A nanobody against a Fic-like C-terminal domain protein

The target was a Fic-like C-terminal domain-containing protein from Methanocalculus chunghsingensis, possibly just one domain of it. Its site comprised a loop near the start of the chain and a neighbouring, mostly helical surface. The structures and binding effects described here were all computed, and none was measured.

Target sequence: MGKKGEGGGETDRHRASTMQVPCKYHASTPQVVTILQAALHENRSRGELQEAAQLKNRDNFRKNYLKPLVEDGLLEPMIPDKPRSPKQRYRTTAAGRALIKAAGEEER

Starting nanobody (VHH) sequence: DVQLVESGGGSVQAGGSLRLSCAASGRLFRKLIVAWFRQAPGKEREFVVAIAGSGGETSYADSVKGRFTISVDNAKDTVYLQMNSLKPEDTAVYYCAAIRFQPGGFRIYRYWGLGTQVTVSS

This is the structural model for those sequences.
């Protein structure tokens, strides 16, 4: 059960309050934008995206960049039913493109 | 900060339609990425669709393409999800979510609404 709200219906809503709390990505904005740009026009492997971001630690990249970007619909996997396939590649979605654009406007 | 309020959920028979709304409060609406996710009982939450707050480009999960349409009303800071040809497997709590990054900074924030129930009976 979450800590706050009510959790919607009796049983199904126990988690509602925990989902209201804003969560910070542990990823940095420049690295996120770089990853999304790298897969904007081409399907990219995990290794290619990690190298573009200049991140050496594979677990950190997977946990704090790749997984959240896929979960949030900013990257899409080309083989969604085999998440660990050695042939897996990723492509930036329309939402990811919008984030790149928004990041550029924020710097002005 | 950003607050997200969903509305428009309810019960409908298979083949029917519903329109969900997600009203966002905040001066940076055009800079948000707004998305819908859904979670059926006993399943993990799954991505449904995303759109920029500025409008335009959209990204749909394969399971809803052709049936669901997302749109933005920038004057009202609101995202709409039109759901047509509903199926029992669309039954879930639908959550609005938003992604915002810190102006001029290095951080990204994710916000969630409380969810709205959609029930599709056969």
């Amino acid at each position: 059960m979450g800590k706050k709200g009510e959790g919607g219906g009796e049983t199904d809503r126990h988690r509602a309050s925990t989902m209201q709390v804003p969560c910070k990505y542990h990823a940095s904005t420049p690295q996120v934008v770089t990853i999304l740009q790298a897969a904007l026009h081409e399907n990219r492997s995990r290794g290619e995206l990690q190298e573009a971001a200049q991140l050496k630690n594979r677990d950190n990249f997977r946990k704090n960049y790749l997984k959240p970007l896929v979960e949030d619909g900013l990257l899409e996997p080309m083989i969604p039913d085999k998440p660990r396939s050695p042939k897996q590649r990723y492509r930036t979605t329309a939402a990811g493109r919008a984030l790149i654009k928004a990041a550029g406007e924020e710097e002005r | 900060d950003v607050q997200l309020v969903e509305s428009g959920g309810g019960s409908v028979q298979a083949g029917g339609s519903l329109r969900l709304s997600c009203a966002a409060s905040g001066r940076l609406f055009r800079k948000l990425i707004v998305a819908w996710f859904r979670q059926a009982p006993g399943k993990e939450r799954e991505f449904v669709v995303a759109i920029a707050g500025s409008g335009g480009e959209t990204s749909y999960a394969d399971s809803v393409k052709g049936r669901f349409t997302i749109s933005v009303d920038n004057a009202k800071d609101t995202v709409y999800l039109q759901m047509n040809s509903l199926k029992p497997e669309d039954t879930a709590v639908y959550y609005c979510a938003a992604i915002r990054f810190q102006p001029g900074g290095f951080r990204i924030y994710r916000y969630w609404g409380l969810g709205t129930q959609v029930t599709v009976s056969s």

Numbering runs sequentially along each chain and follows no antibody scheme. Changes always refer to the binder.

At the start, the binder's CDR3 lay along the target's P22–Y25 loop and T29, and its R110 formed a salt bridge with target D72. Binder I33 in CDR1 rested on target A98 and L99, while binder E57 in CDR2 paired with target R97. Each mutant was made from, and compared with, the best design so far, called the reference.

Mutant 1. Y111F, in CDR3, was predicted to bind better and became the reference. The tyrosine had rested on target P22, whereas the phenylalanine, lacking only the hydroxyl, kept no steady contact. The binder shifted, bringing its F101 against target T29 and L99 and its E57 against target A98. Any benefit was probably indirect.

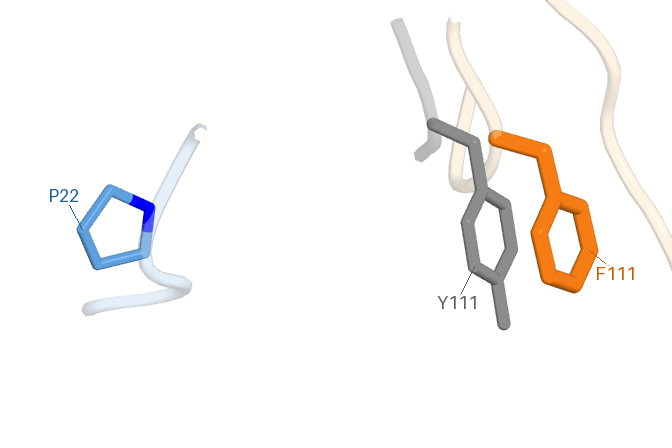
Y111F beside target P22, with the old side chain in gray, the new one in orange and target residues in blue. Only one of the repeated predictions is pictured each time, with dashes for its possible hydrogen bonds; only those that persist from model to model count as bonds in the text.

Mutant 2. The predicted effect of G105R, in CDR3, was negative. Neither residue made lasting contact with the target, but the pose moved, separating binder F47 from target D72 and binder F101 from target T29. Contacts gained elsewhere left the cause unclear, although glycine's flexibility may have suited this loop.

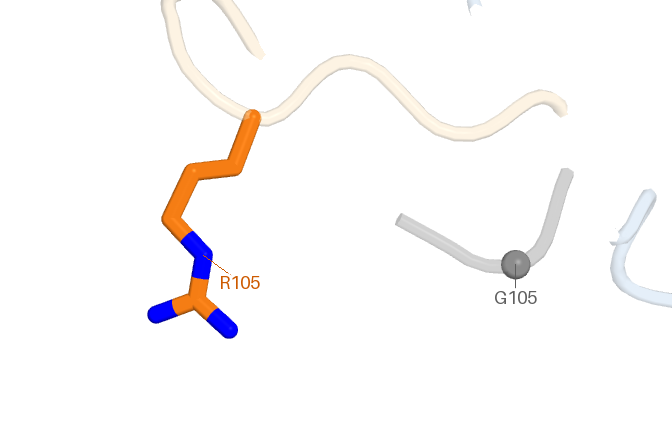
G105R, with the old binder laid onto the new pose and no target residue near enough to draw.

Mutant 3. E57I in CDR2, with G105E and I108F in CDR3, was predicted to bind worse. Binder position 57 traded target A98 for K101, and the new glutamate only grazed target T29. The phenylalanine lay against target Y25, T29, V32 and L99, where the isoleucine had made no steady contact. That added packing did not rescue the combination, and no single change could be blamed.

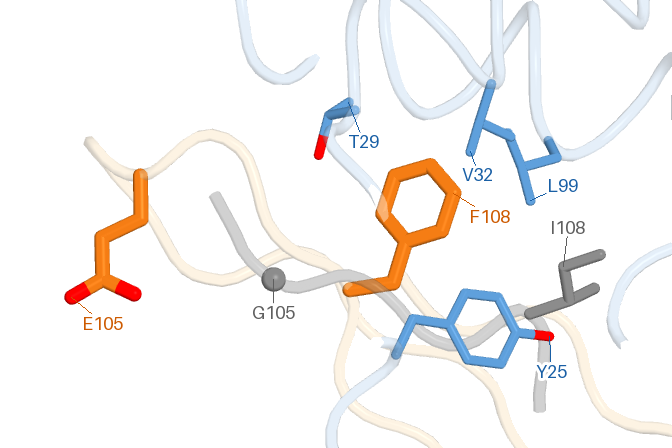
I108F and G105E near target Y25, T29, V32 and L99, with the old binder laid onto the new pose.

Mutant 4. For Y109K, in CDR3, the predicted effect was strongly negative. The tyrosine had no steady partner in the reference, and the mutant could not be placed reliably on the target. Since this position had started out against target K24, repulsion between the lysines was a plausible cause.

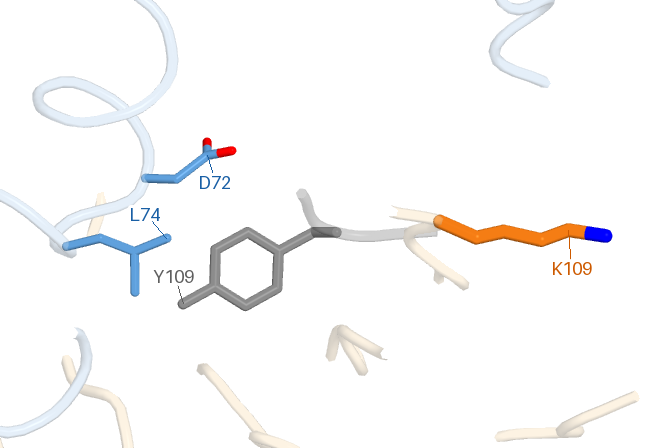
Y109K near target D72 and L74, with the mutant laid onto the earlier design's pose.

Mutant 5. E57D, in CDR2, was predicted to bind worse. The glutamate had rested on target A98, but in a shifted pose the aspartate merely brushed target R97 and K101. The charge was unchanged, so the shorter reach was the likely problem.

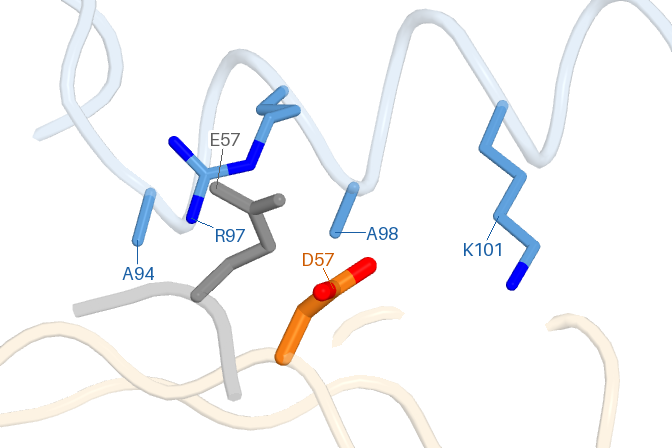
E57D among target A94, R97, A98 and K101.

Mutant 6. With S59E, in CDR2, the nanobody was predicted to bind much worse. The serine had sat lightly against target G73, T93, A94 and A95, and the mutant had no dependable pose. A charge pressed against these small, neutral residues might have lost water without finding a partner.

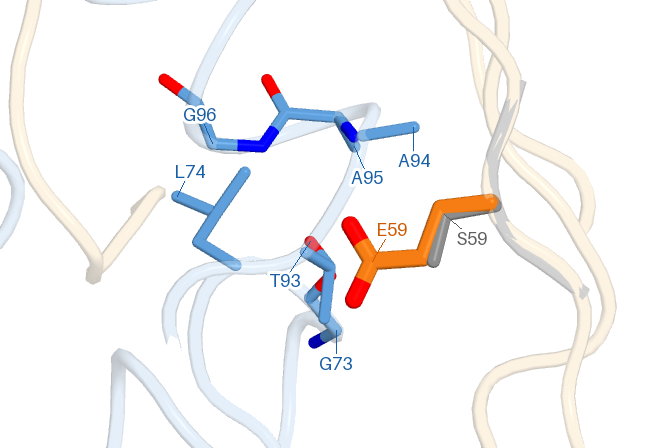
S59E near target G73, T93, A94 and A95, with the mutant laid onto the earlier design's pose.

Mutant 7. S59R also had a strongly negative predicted effect. The serine's light contacts again gave way to an uncertain placement. Both signs of charge had now fared badly, suggesting that this spot preferred a neutral side chain.

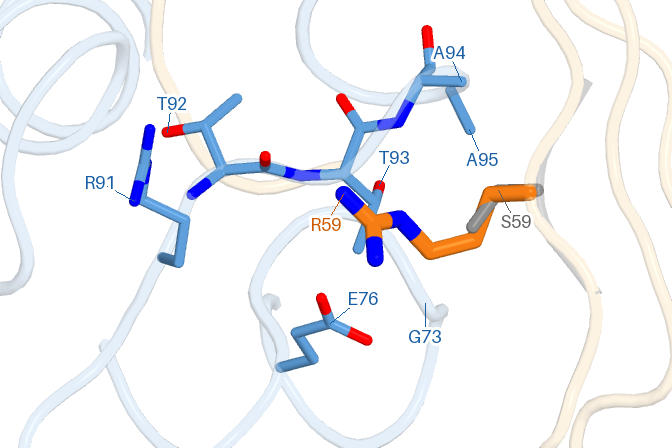
S59R near target G73, E76, T93 and A94, with the mutant laid onto the earlier design's pose.

Mutant 8. I108L, in CDR3, was predicted to bind worse. Unlike the reference's isoleucine, the leucine touched target Y25, V32 and L99 and made a backbone hydrogen bond with that Y25. The pose shifted, and binder E57 left target A98. The contacts looked richer overall and did not explain the result.

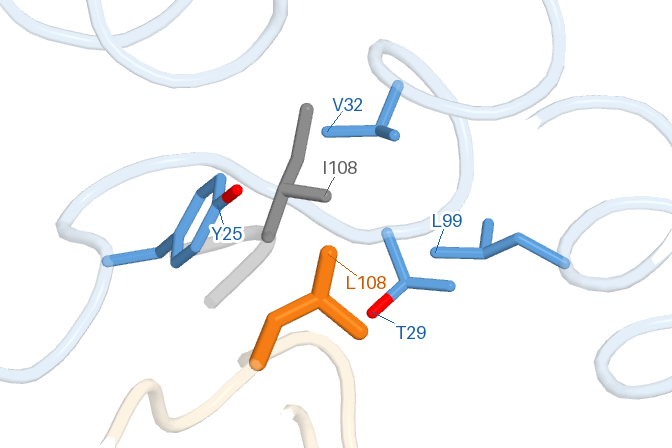
I108L against target Y25, T29, V32 and L99, with the old binder laid onto the new pose.

Mutant 9. Together, the CDR3 changes F101L, Q102A, R107G and R110K had a positive predicted effect, and all were carried forward. In a shifted pose, the leucine kept the phenylalanine's hold on target A102 and A103 but exchanged target T29 and L99 for E106. The alanine lost the glutamine's faint touch on target T29. The glycine's backbone hydrogen-bonded to that threonine, whereas the arginine had only skimmed the target's loop.

The lysine formed a salt bridge with target D72 and a backbone hydrogen bond with target C23, both absent in the reference. Binder I108 also regained its backbone bond to target Y25. CDR3 seemed better seated along the loop, though no individual change could be credited.

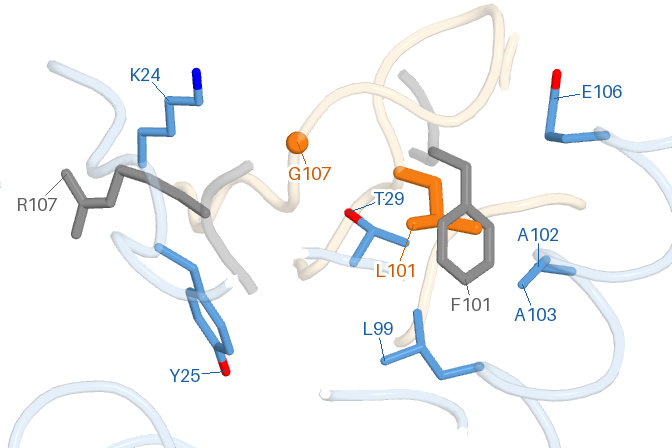
F101L and R107G near target K24, Y25, T29, A102, A103 and E106.

Mutant 10. A52L in CDR2, combined with I99S and L101V in CDR3, was predicted to bind far worse. No reliable pose emerged. In the reference, binder A52 had grazed target A98, I99 had rested on target D72 and L74, and L101 on target A102, A103 and E106. Either shrinking the CDR3 hydrophobic residues or crowding position 52 could have been responsible.

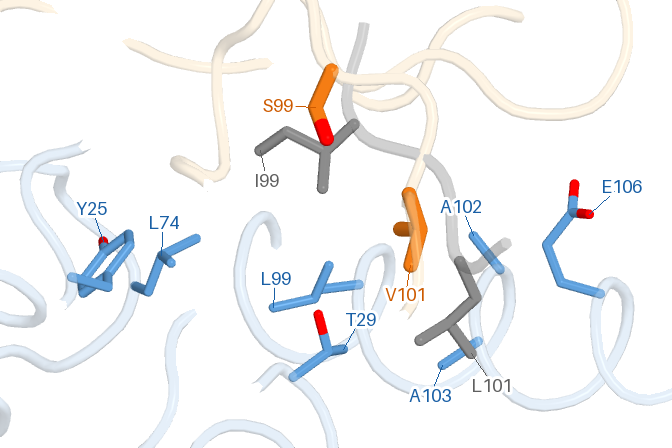
L101V and I99S near target L74, L99, A102, A103 and E106.

Mutant 11. I99L, F106E and Y109E, all in CDR3, gave a design predicted to bind better, which became the reference. The leucine stayed on target D72 but let go of target L74. Binder F106 had only brushed target T29, whereas its replacement formed a backbone hydrogen bond to it and a salt bridge with target K24. Binder E109 kept the tyrosine's packing on target P22 and K24 and also paired with that lysine's charge. Charge complementarity was a reasonable explanation, consistent with Y109K, although the changes were not separated and the pose moved.

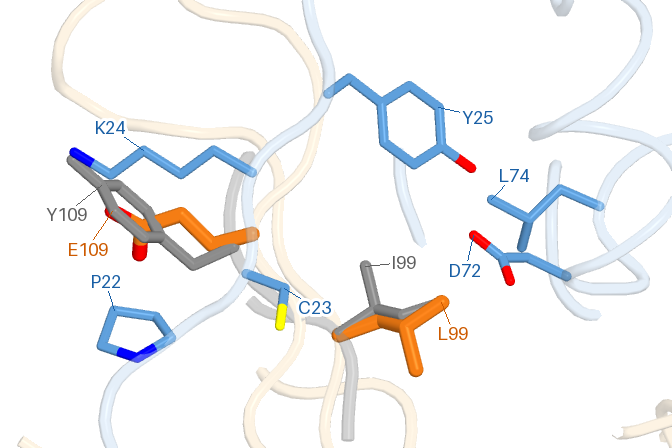
Y109E and I99L near target P22, K24, D72 and L74.

Mutant 12. The predicted effect of S59I, in CDR2, was negative. In this reference the serine hydrogen-bonded to the backbone of target A94 and A95. Isoleucine has no hydroxyl and offered only packing on target T93, apparently too little in exchange. Binder E57 also slipped off target A98.

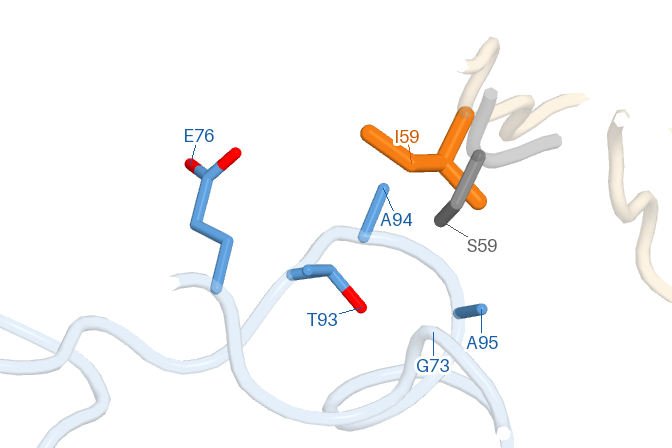
S59I beside target G73, E76, T93, A94 and A95.

Mutant 13. I33Y in CDR1, E57I in CDR2, and I108F and K110L in CDR3 were together predicted to bind much worse. The mutant could not be positioned with confidence. It lacked the charges that had linked binder E57 to target R97 and binder K110 to target D72. It also put rings where isoleucines had fitted against target A98 and L99 (position 33) and target Y25, V32 and L99 (position 108). Any of these could have contributed.

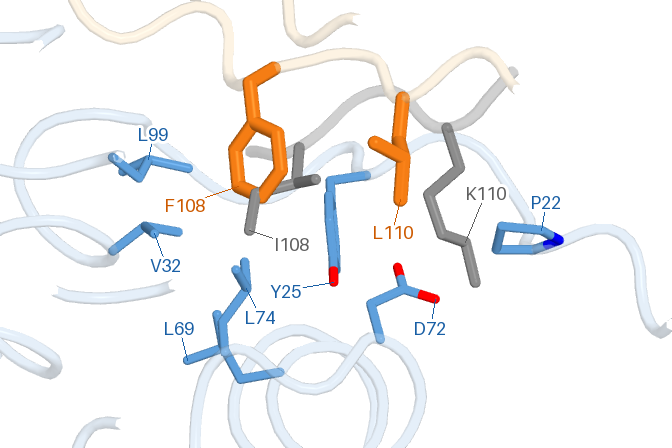
I108F and K110L near target Y25, V32, D72, L74 and L99.

Mutant 14. S59Y, in CDR2, was predicted to bind better and was kept. The serine's hydrogen bonds to target A94 and A95 disappeared, but the ring spread across target G73, E76 and T93. Bulk alone therefore seemed not to explain the earlier results here. A flat, neutral side chain apparently covered enough surface to repay the lost bonds, which isoleucine had not done.

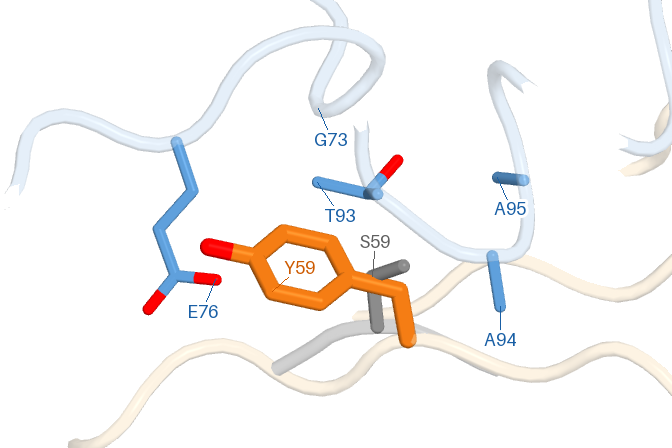
S59Y beside target G73, E76, T93, A94 and A95.

Mutant 15. A52K, in CDR2, had a strongly negative predicted effect. The alanine had just reached target A98, while the lysine formed a salt bridge with target E105. However, binder E106 lost its bridge to target K24, binder E57 left target A98, and binder E44 came near the like-charged target E71. The new ion pair seemed to come at the expense of the wider fit.

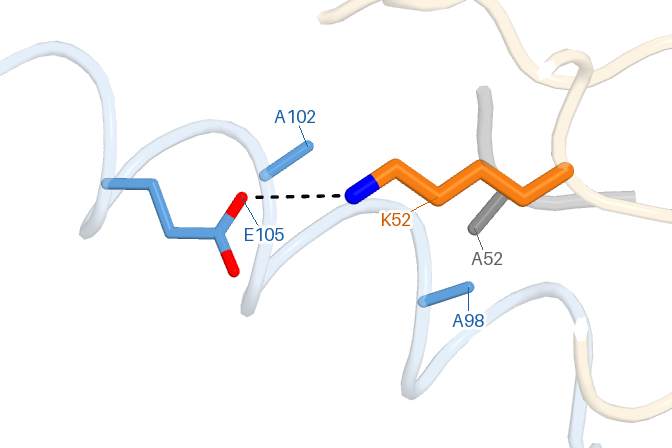
A52K near target A98, A102 and E105.

Mutant 16. G55D in CDR2, with E106L and F111Y in CDR3, was predicted to bind far worse. The aspartate paired with target K101, where glycine had had no steady partner. The leucine kept the backbone bond to target T29 but lost the glutamate's packing and salt bridge with target K24. The tyrosine lost the contact that binder F111 had by then made with target P22. As the pose shifted, binder I108 also lost its backbone bond to target Y25. Loosening along the target's loop probably outweighed the new bridge.

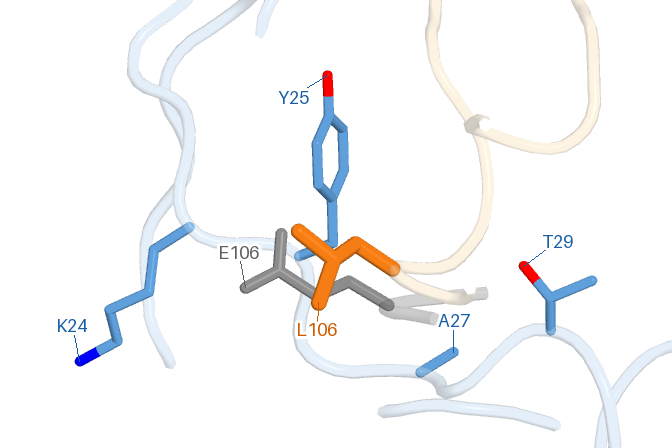
E106L near target K24, Y25, A27 and T29.

Mutant 17. For I33L in CDR1, with L99Y and I108R in CDR3, the predicted effect was strongly negative. The pose shifted, and binder position 33 kept target L99 but swapped target A98 for L74. The tyrosine left target D72 for V32 and L99. The arginine retained none of the isoleucine's contacts with target Y25, V32 and L99. A charge likely suited that hydrophobic patch poorly, though it was not tested alone.

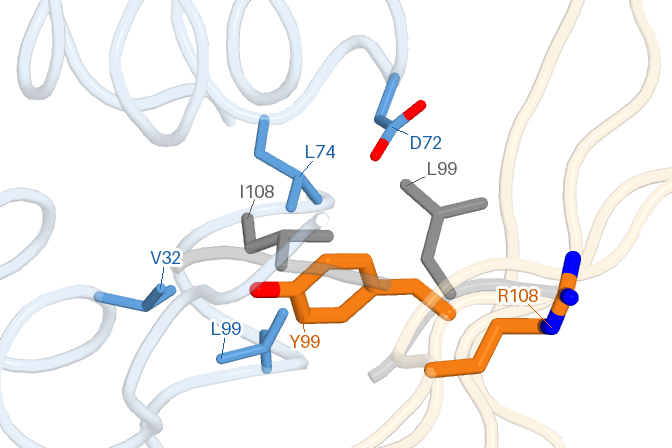
I108R and L99Y near target V32, D72, L74 and L99, with the old binder laid onto the new pose.

Mutant 18. I33T in CDR1, with E57S, T58S and Y59S in CDR2, was predicted to bind much worse. Binder position 33 now only skimmed target A95, A98 and L99. Position 57 lost its bridge to target R97 and its packing on target A94 and A98, while position 58 still just grazed target A94. Binder S59 recovered its hydrogen bonds but gave up the ring's coverage. These smaller, polar residues probably left the helical surface underfilled.

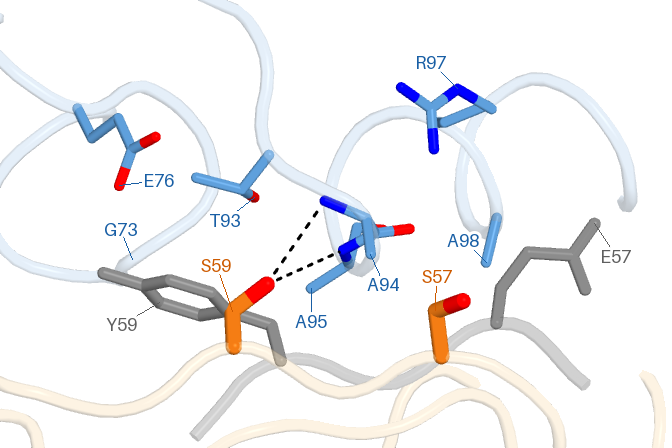
Y59S and E57S near target G73, E76, T93, A94, R97 and A98.

The best design overall was mutant 14, carrying S59Y, I99L, F101L, Q102A, F106E, R107G, Y109E, R110K and Y111F. It was predicted to bind far better than the starting nanobody, with a confidently modelled interface.

Final sequence: DVQLVESGGGSVQAGGSLRLSCAASGRLFRKLIVAWFRQAPGKEREFVVAIAGSGGETYYADSVKGRFTISVDNAKDTVYLQMNSLKPEDTAVYYCAALRLAPGGEGIEKFWGLGTQVTVSS

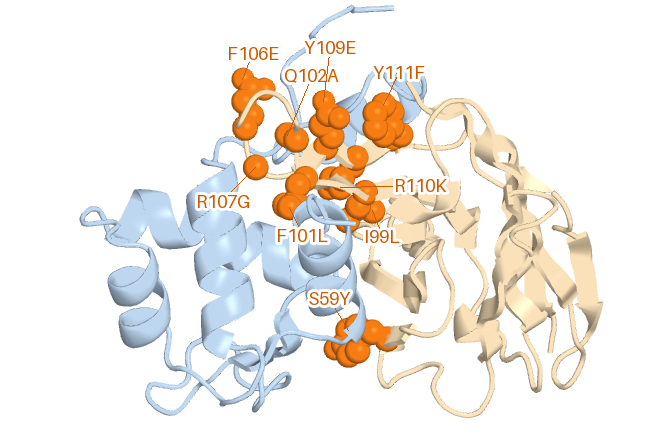
The final complex, with the target in pale blue, the binder in pale orange and side chains that differ from the start as orange spheres.

The predictions favored a CDR3 whose backbone hydrogen-bonded along target C23, Y25, A27 and T29. Around it, they favored matched charges: glutamates at binder 106 and 109 beside target K24, lysine at 110 against target D72, and glutamate rather than aspartate at 57, facing target R97. Aliphatic residues at binder 33, 101 and 108 covered the hydrophobic surface around target L99, and leucine at binder 99 rested on target D72. Several of these preferences came only from combined changes. Single changes supported tyrosine at binder 59, over target G73, E76 and T93, along with phenylalanine at 111 and isoleucine over leucine at 108.

The predictions disfavored charge at binder 59, lysine at 52 or 109, arginine at 105, and combinations that shrank the hydrophobic residues or removed established ion pairs. An added contact or salt bridge did not reliably improve predicted binding when other parts of the interface gave way.